The target is an AlpA family transcriptional regulator from Pseudomonadota.

Target sequence: MHQFDKLPDSAFVRQAQLLGSVLPFSGTTLWRMVKEAKFPSPVKLGAGVTAWRVGTVRAWLREREASAQKVVVGVDS

Starting nanobody, numbered sequentially along the chain: QVQLQESGGGLVQPGGSLRLSCAASGFTKGSYTASWVRQAPGEGREWVSRILVILTETYYADSVKGRFTIARDNVKNTLYLLMDSLKSDDTAVYYCARRVLSPISPSVTKYWGQGTQVTVSS

In silico complex, binder last:
């Protein structure tokens, strides 16, 4: 398992790395969310390798945290 | 189906230290925010500290900066709040909370623990 928090923003992660410890999604859910523009699209690296830039995934995670704060109105933070 | 259980509260003298623990069970993979919130007698809940777990990014309320430390033990799946230099104003019930990303959508569900009492008294 990779320590996702220790990777540079410029690094890449593949589906298995994301679903192993970062995201709770199945592969089916991940690709549905990509198709629906609810999760960032991956990039294609050479030799048919598909991956996500770590910085892009981090930005998405931070946005989820910010959105959750807006929805939870009854809790003093 | 996350379940949270706090422990480590108690009575302590001003200037003392405590370590609170919050054990989590259920869906813990991909959890993206864990936090401590406190409620003093007769007051609303006050946010104390937050960690975005996957990124190891920590945040603190101004009232506790430099005195409290939020930490996580990945092996034990346990959240900690290390409290130093405790003051009477820190007396409260401390709750842990976790915002959990849905396994099927980008939505988030919030879970709370039962709370643990911290009393700082001379």
């Amino acid at each position: 398992m990779h320590q996702f928090d220790k990777l540079p923003d410029s690094a890449f992660v593949r589906q298995a790395q994301l679903l192993g410890s970062v995201l709770p999604f199945s592969g089916t859910t991940l690709w549905r969310m990509v198709k629906e523009a609810k999760f960032p699209s991956p990039v294609k690296l050479g030799a048919g390798v598909t991956a996500w830039r770590v910085g892009t995934v981090r930005a998405w995670l931070r946005e989820r945290e910010a959105s959750a704060q807006k929805v939870v109105v009854g809790v003093d933070s | 189906q996350v379940q949270l259980q706090e422990s480590g509260g108690g009575l302590v003298q001003p200037g003392g230290s405590l370590r609170l623990s919050c054990a989590a069970s259920g869906f813990t993979k991909g959890s993206y925010t864990a936090s401590w919130v406190r409620q003093a007698p007769g007051e609303g809940r006050e946010w104390v500290s937050r960690i975005l777990v996957i990124l190891t990014e920590t945040y603190y309320a101004d009232s506790v900066k430099g005195r409290f430390t939020i930490a996580r033990d990945n092996v034990k799946n346990t959240l900690y709040l290390l409290m130093d230099s405790l003051k009477s104003d820190d007396t409260a019930v401390y709750y842990c909370a976790r915002r959990v990303l849905s396994p099927i959508s980008p939505s988030v569900t919030k879970y709370w623990g039962q709370g643990t009492q911290v009393t700082v008294s001379s």

All structures and binding outcomes described here are computed predictions, not measurements.

The first design carries K29S in CDR1, and predicted binding stays about the same. The binder's Lys29 only grazes the target's Leu19, Gly20 and Pro24, whereas serine forms a hydrogen bond to the backbone of Gly20. The new bond brings no clear advantage, so the starting nanobody remains the current lead.

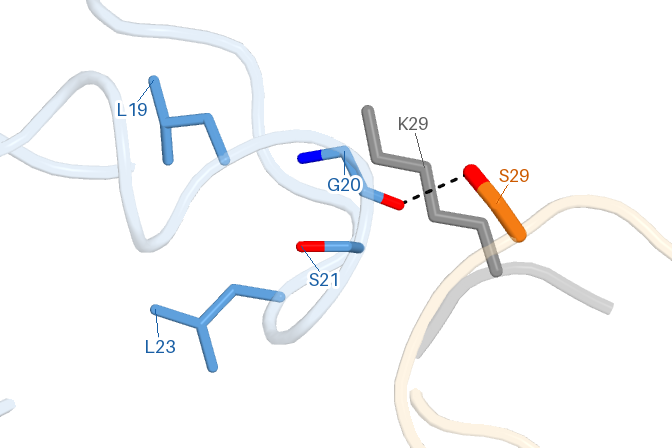
K29S, with the old side chain in gray, the new one in orange, and the target's Leu19, Gly20, Ser21 and Leu23 in blue. In every panel, a dashed line is a polar contact in that particular model; the discussion ignores those that don't recur across predictions.

Next door, G30N is predicted to be harmless, though no better. Glycine skims the target loop from Ser21 to Pro24, and asparagine reaches far enough to rest on Pro24. The added contact appears to count for little, and the swap is not kept.

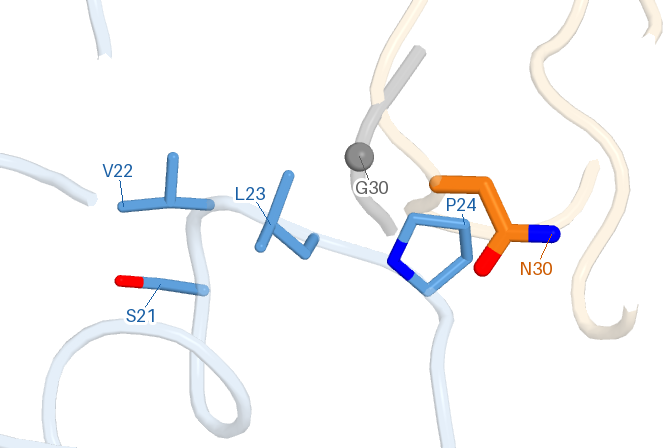
G30N beside the target's Ser21, Val22, Leu23 and Pro24.

With P106L in CDR3, the modelled interface deteriorates. Proline sits against the target's Met33, Lys38 and Arg64, while the leucine design cannot be placed reliably. Both side chains are nonpolar, so the compact ring of proline, or its restraint on the backbone, may be what matters.

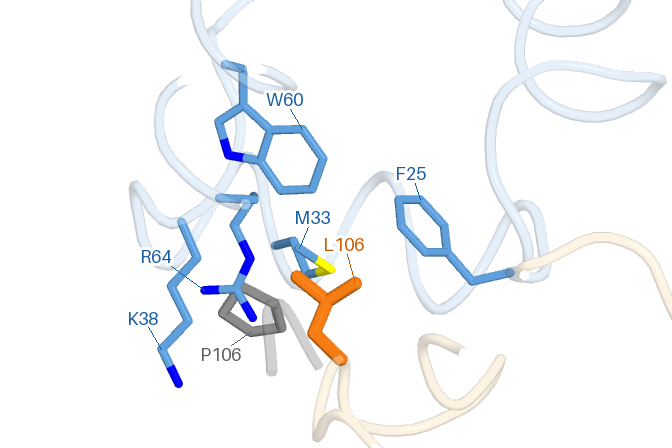
P106L among the target's Phe25, Met33, Lys38, Trp60 and Arg64.

Back in CDR1, G30P makes little predicted difference. Proline loses glycine's light touch on the target loop and finds no lasting contact of its own. Elsewhere, the binder's Leu101 and Pro103 come away from the target's Arg64 and Pro24, respectively, at no evident cost. Gly30 stays.

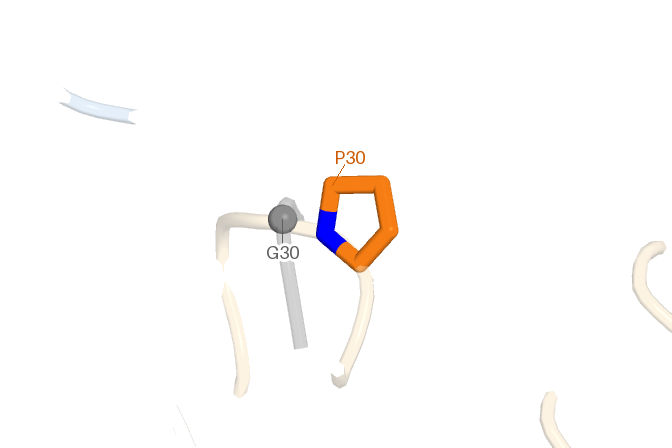
G30P, with the old binder laid onto the new pose and no target residue near enough to draw.

The CDR3 swap K110E is predicted to be helpful. Lysine brushes the target's Val72 and Val75, and glutamate brushes Lys70 and Val72. Neither makes firm contact, but a negative charge plausibly suits the neighbourhood of Lys70 better than another positive one. This design becomes the current lead.

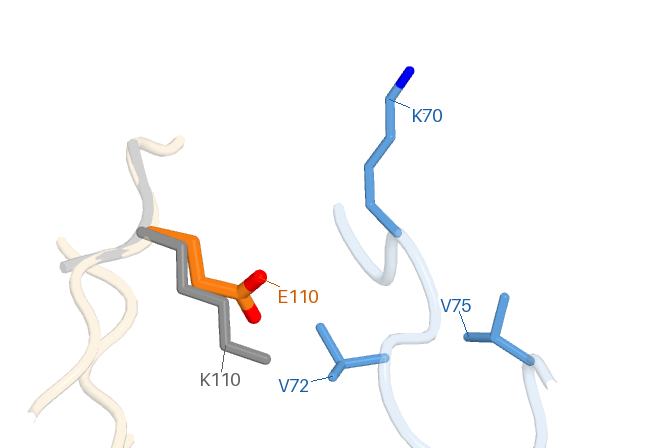
K110E near the target's Lys70, Val72 and Val75.

Adding Y32L in CDR1 improves the modelled interface greatly. Tyrosine has no consistent partner on the target, whereas leucine lies against Arg64 and Glu65 on a target helix. Charged residues have hydrocarbon stems, and leucine may fit these better than the larger aromatic ring can. The binder's Arg99 also gains contact with Glu65, although its Ser31 loses a backbone hydrogen bond to the target's Val22 and its Leu101 leaves Arg64. The current lead now carries K110E and Y32L.

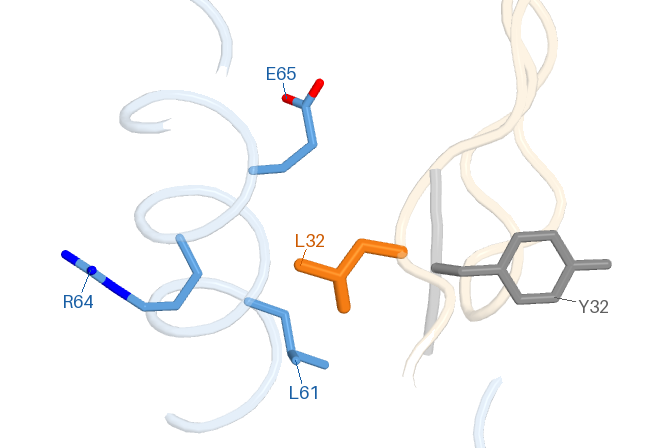
Y32L with the target's Leu61, Arg64 and Glu65.

In CDR2, I54E is predicted to be very harmful. Isoleucine nestles against the target's Phe4 and Val22, and with glutamate no dependable binding arrangement emerges. The likely reason is that a carboxylate gives up its surrounding water to cover a greasy patch and gets nothing in return.

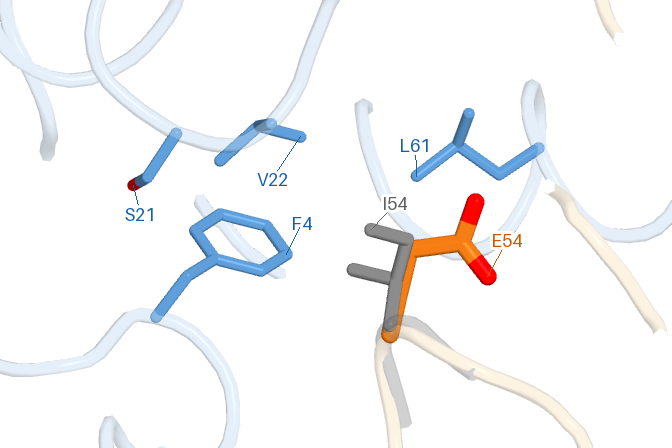
I54E laid onto the earlier design's pose, with the target's Phe4, Ser21, Val22 and Leu61.

The modelled interface deteriorates sharply with L101T in CDR3. Leucine lies against a nonpolar cluster formed by the target's Pro24, Phe25 and Trp60. The threonine design has no trustworthy placement, perhaps because a shorter, more polar side chain cannot cover those rings.

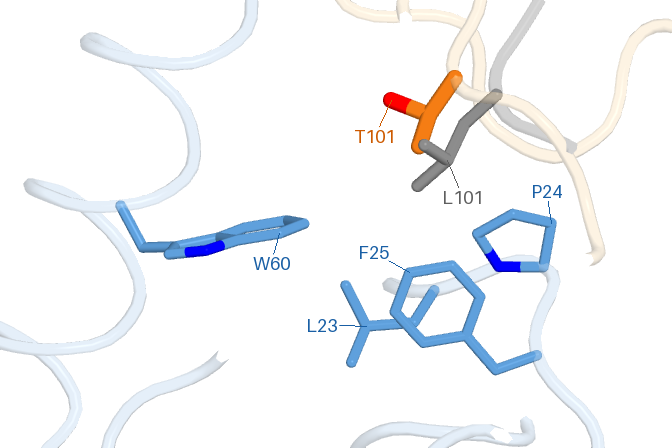
L101T by the target's Leu23, Pro24, Phe25 and Trp60.

P106F puts an aromatic ring into CDR3, and the predicted harm is large. In the current lead, proline touches the target's Met33 and Lys38 while its backbone hydrogen-bonds to Arg64. Like leucine, phenylalanine leaves the binding geometry uncertain, which again suggests that nonpolar bulk cannot substitute for proline's shape.

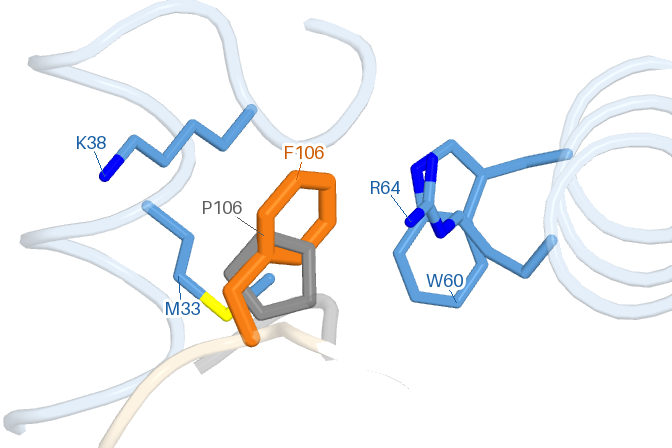
P106F with the target's Met33, Lys38, Trp60 and Arg64.

The next design, R50S in CDR2, is predicted to bind far more poorly. Arginine forms a salt bridge with the target's Glu65, while serine keeps no hold on the target. The binder's Thr33 gains a hydrogen bond to Glu65, and its Ile54 and Pro106 pick up the target's Leu61 and Arg64, but these do not compensate. Losing a long, positive side chain near an acid is a plausible cause.

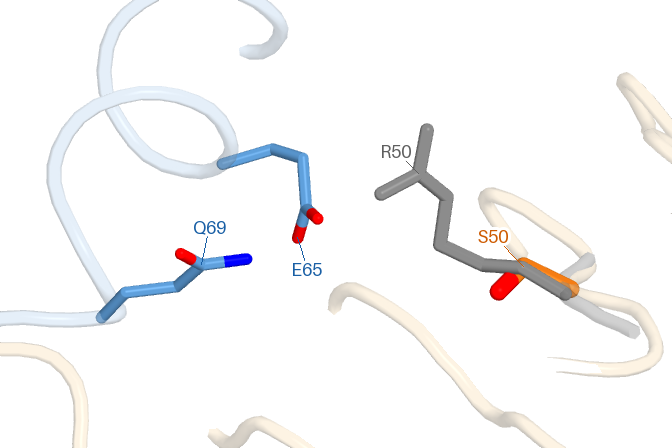
R50S near the target's Glu65 and Gln69.

S102Q, in CDR3, is predicted to be harmful. Serine and glutamine both make only glancing contact with the target's Pro24 and Phe25, so the contacts do not explain the decline.

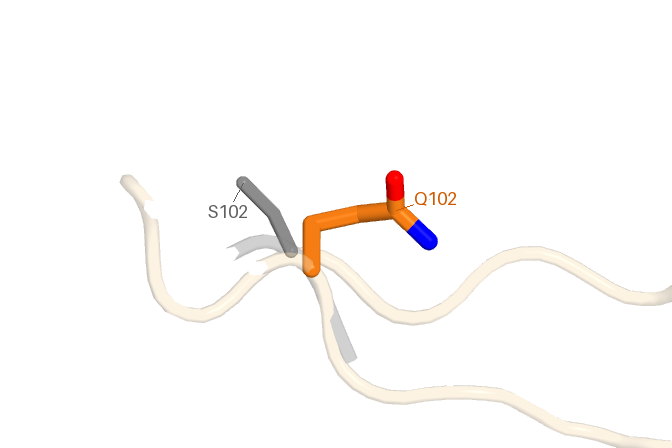
S102Q, with no target residue close enough to be drawn.

With S102L at the same position, the modelled interface deteriorates severely. Leucine also just skims the target's Pro24 and Phe25, but the binder's Thr56 no longer rests on the target's Asp5, and its Arg99 loses both packing and a hydrogen bond at Glu65. Since polar and nonpolar replacements both do harm, the loop may need a small residue here to keep its shape.

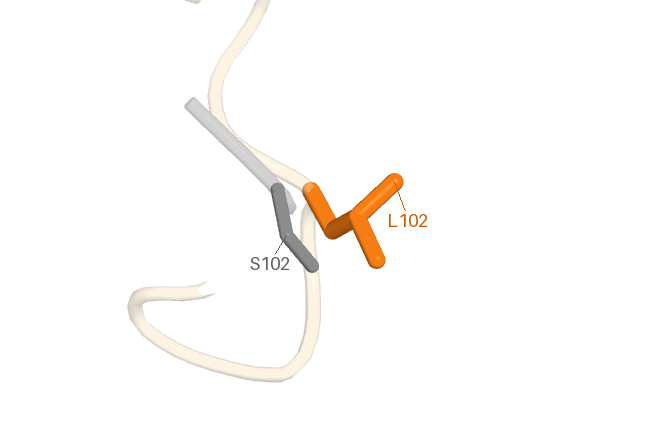
S102L, shown without target residues because none is near enough.

E110W revisits the far end of CDR3 and is predicted to be harmful. Glutamate lightly touches the target's Val72, and tryptophan does no more at Ala68. The binder's Leu52 and Pro106 gain packing on the target's Glu65 and Arg64, while its Thr56 and Val108 lose theirs on Asp5 and Arg64. Glutamate thus outperforms both lysine and tryptophan, consistent with a preference for negative charge.

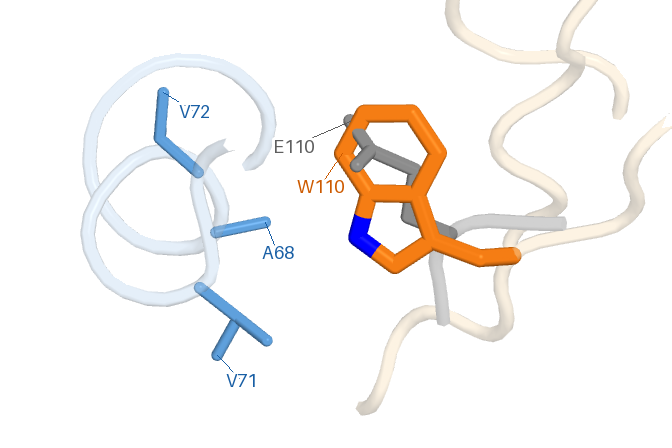
E110W alongside the target's Ala68, Val71 and Val72.

Under L101I, the modelled interface deteriorates. Isoleucine meets the same target residues as leucine, namely Pro24, Phe25 and Trp60, so the partners alone offer no explanation. It branches closer to the backbone, which may make for a poorer fit against the rings.

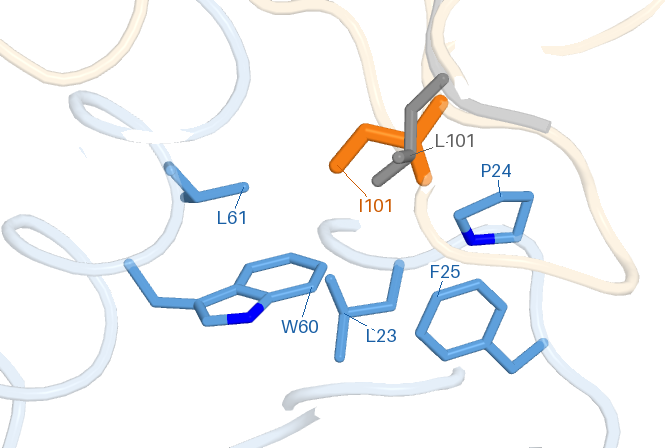
L101I amid the target's Leu23, Pro24, Phe25, Trp60 and Leu61.

The CDR2 swap L55F is predicted to be harmless but brings no gain. Either side chain lies along the target's Arg58 and Arg62. The binder's Ile54 trades the target's Val22 for Leu61, its Thr56 loses packing on Asp5, and its Arg50 loses the salt bridge to Glu65. That last loss is tolerated, so the bridge alone may not explain R50S. The current lead keeps Leu55.

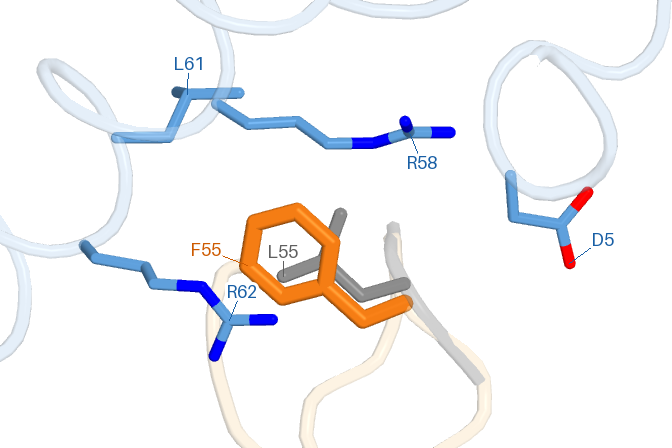
L55F with the target's Asp5, Arg58, Leu61 and Arg62.

With L52F, also in CDR2, the modelled interface improves. In the current lead, leucine scarcely reaches the target's Arg62, whereas phenylalanine spreads across Leu61, Arg62 and Glu65. The broad ring probably covers this helix face more fully. The binder's Thr33 also gains a hydrogen bond to Glu65, and its Tyr111 meets the target's Val71. L52F joins K110E and Y32L in the current lead.

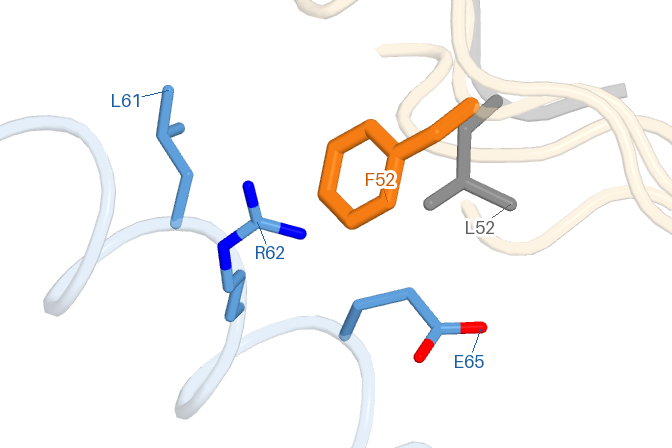
L52F against the target's Leu61, Arg62 and Glu65.

L101Q, back in CDR3, is predicted to be harmful. Glutamine retains leucine's contacts with the target's Pro24 and Phe25 but loses Trp60. Its polar amide is presumably a poor match for this largely nonpolar surface.

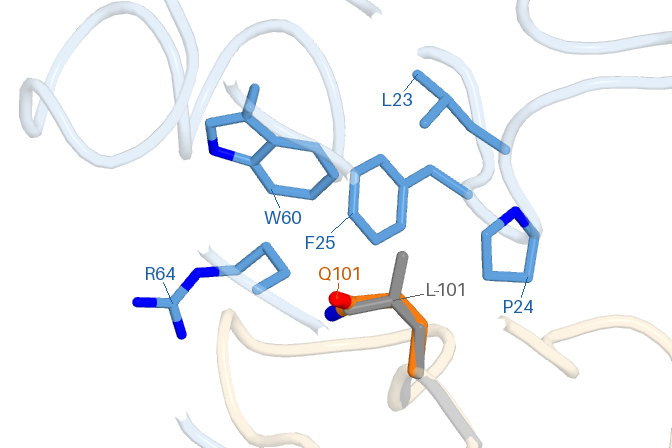
L101Q near the target's Leu23, Pro24, Phe25, Trp60 and Arg64.

When the swap is L101W, the modelled interface deteriorates greatly. Leucine's fit against the target's Pro24, Phe25 and Trp60 gives way to a complex that cannot be modelled with confidence. Tryptophan is probably too large, and together with threonine, isoleucine and glutamine it suggests a site that selects for size and shape as well as nonpolar character.

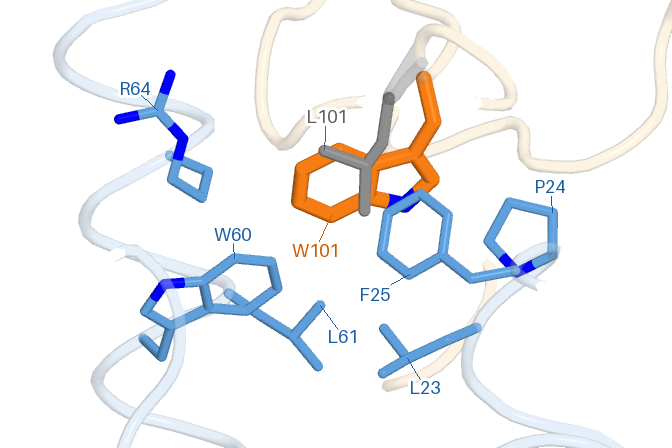
L101W with the target's Leu23, Pro24, Phe25, Trp60, Leu61 and Arg64.

The best design overall combines Y32L, L52F and K110E. It is predicted to bind far better than the starting nanobody, and its interface is modelled with confidence.

Final sequence: QVQLQESGGGLVQPGGSLRLSCAASGFTKGSLTASWVRQAPGEGREWVSRIFVILTETYYADSVKGRFTIARDNVKNTLYLLMDSLKSDDTAVYYCARRVLSPISPSVTEYWGQGTQVTVSS

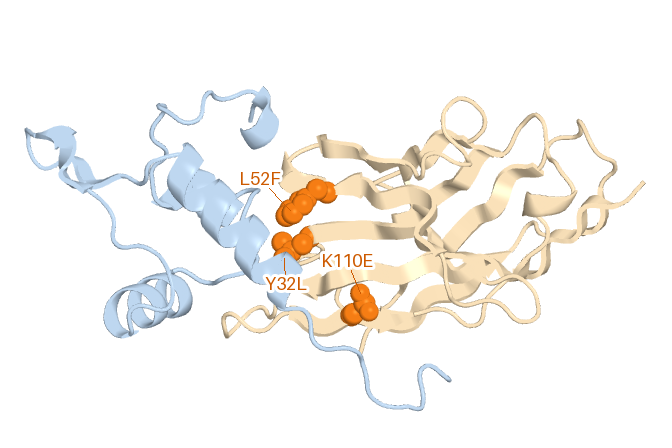
The whole final complex, with the target in pale blue, the binder in pale orange and the side chains that differ from the start as orange spheres.

Against this target, the predictions favor a binder that covers the helix around Leu61, Arg62, Arg64 and Glu65 with nonpolar side chains, specifically leucine at binder position 32 and phenylalanine at 52. Polar partners complete that surface in the final model: the binder's Glu57 pairs with the target's Arg62, and its Thr33 and Arg99 engage Glu65, although no swap tests these directly. Arginine is strongly favored over serine at binder position 50, even though its salt bridge is absent from the final model.

The target's nonpolar patches appear to call for closely matched partners. The predictions favor the binder's Ile54 against Phe4 and Val22, its Leu101 against Pro24, Phe25 and Trp60, and its Pro106 beside Met33 and Lys38. They also favor a small serine at binder position 102 and glutamate at 110, which in the final model rests on the target's Lys70 and forms backbone hydrogen bonds with Gln69 and Val71.

Binder positions 29, 30 and 55 accept the swaps tried without predicted benefit. The changes to avoid, on these predictions, are a negative charge at 54, serine at 50, added bulk at 102 or 106, lysine or tryptophan at 110, and a polar, larger or differently branched replacement for Leu101.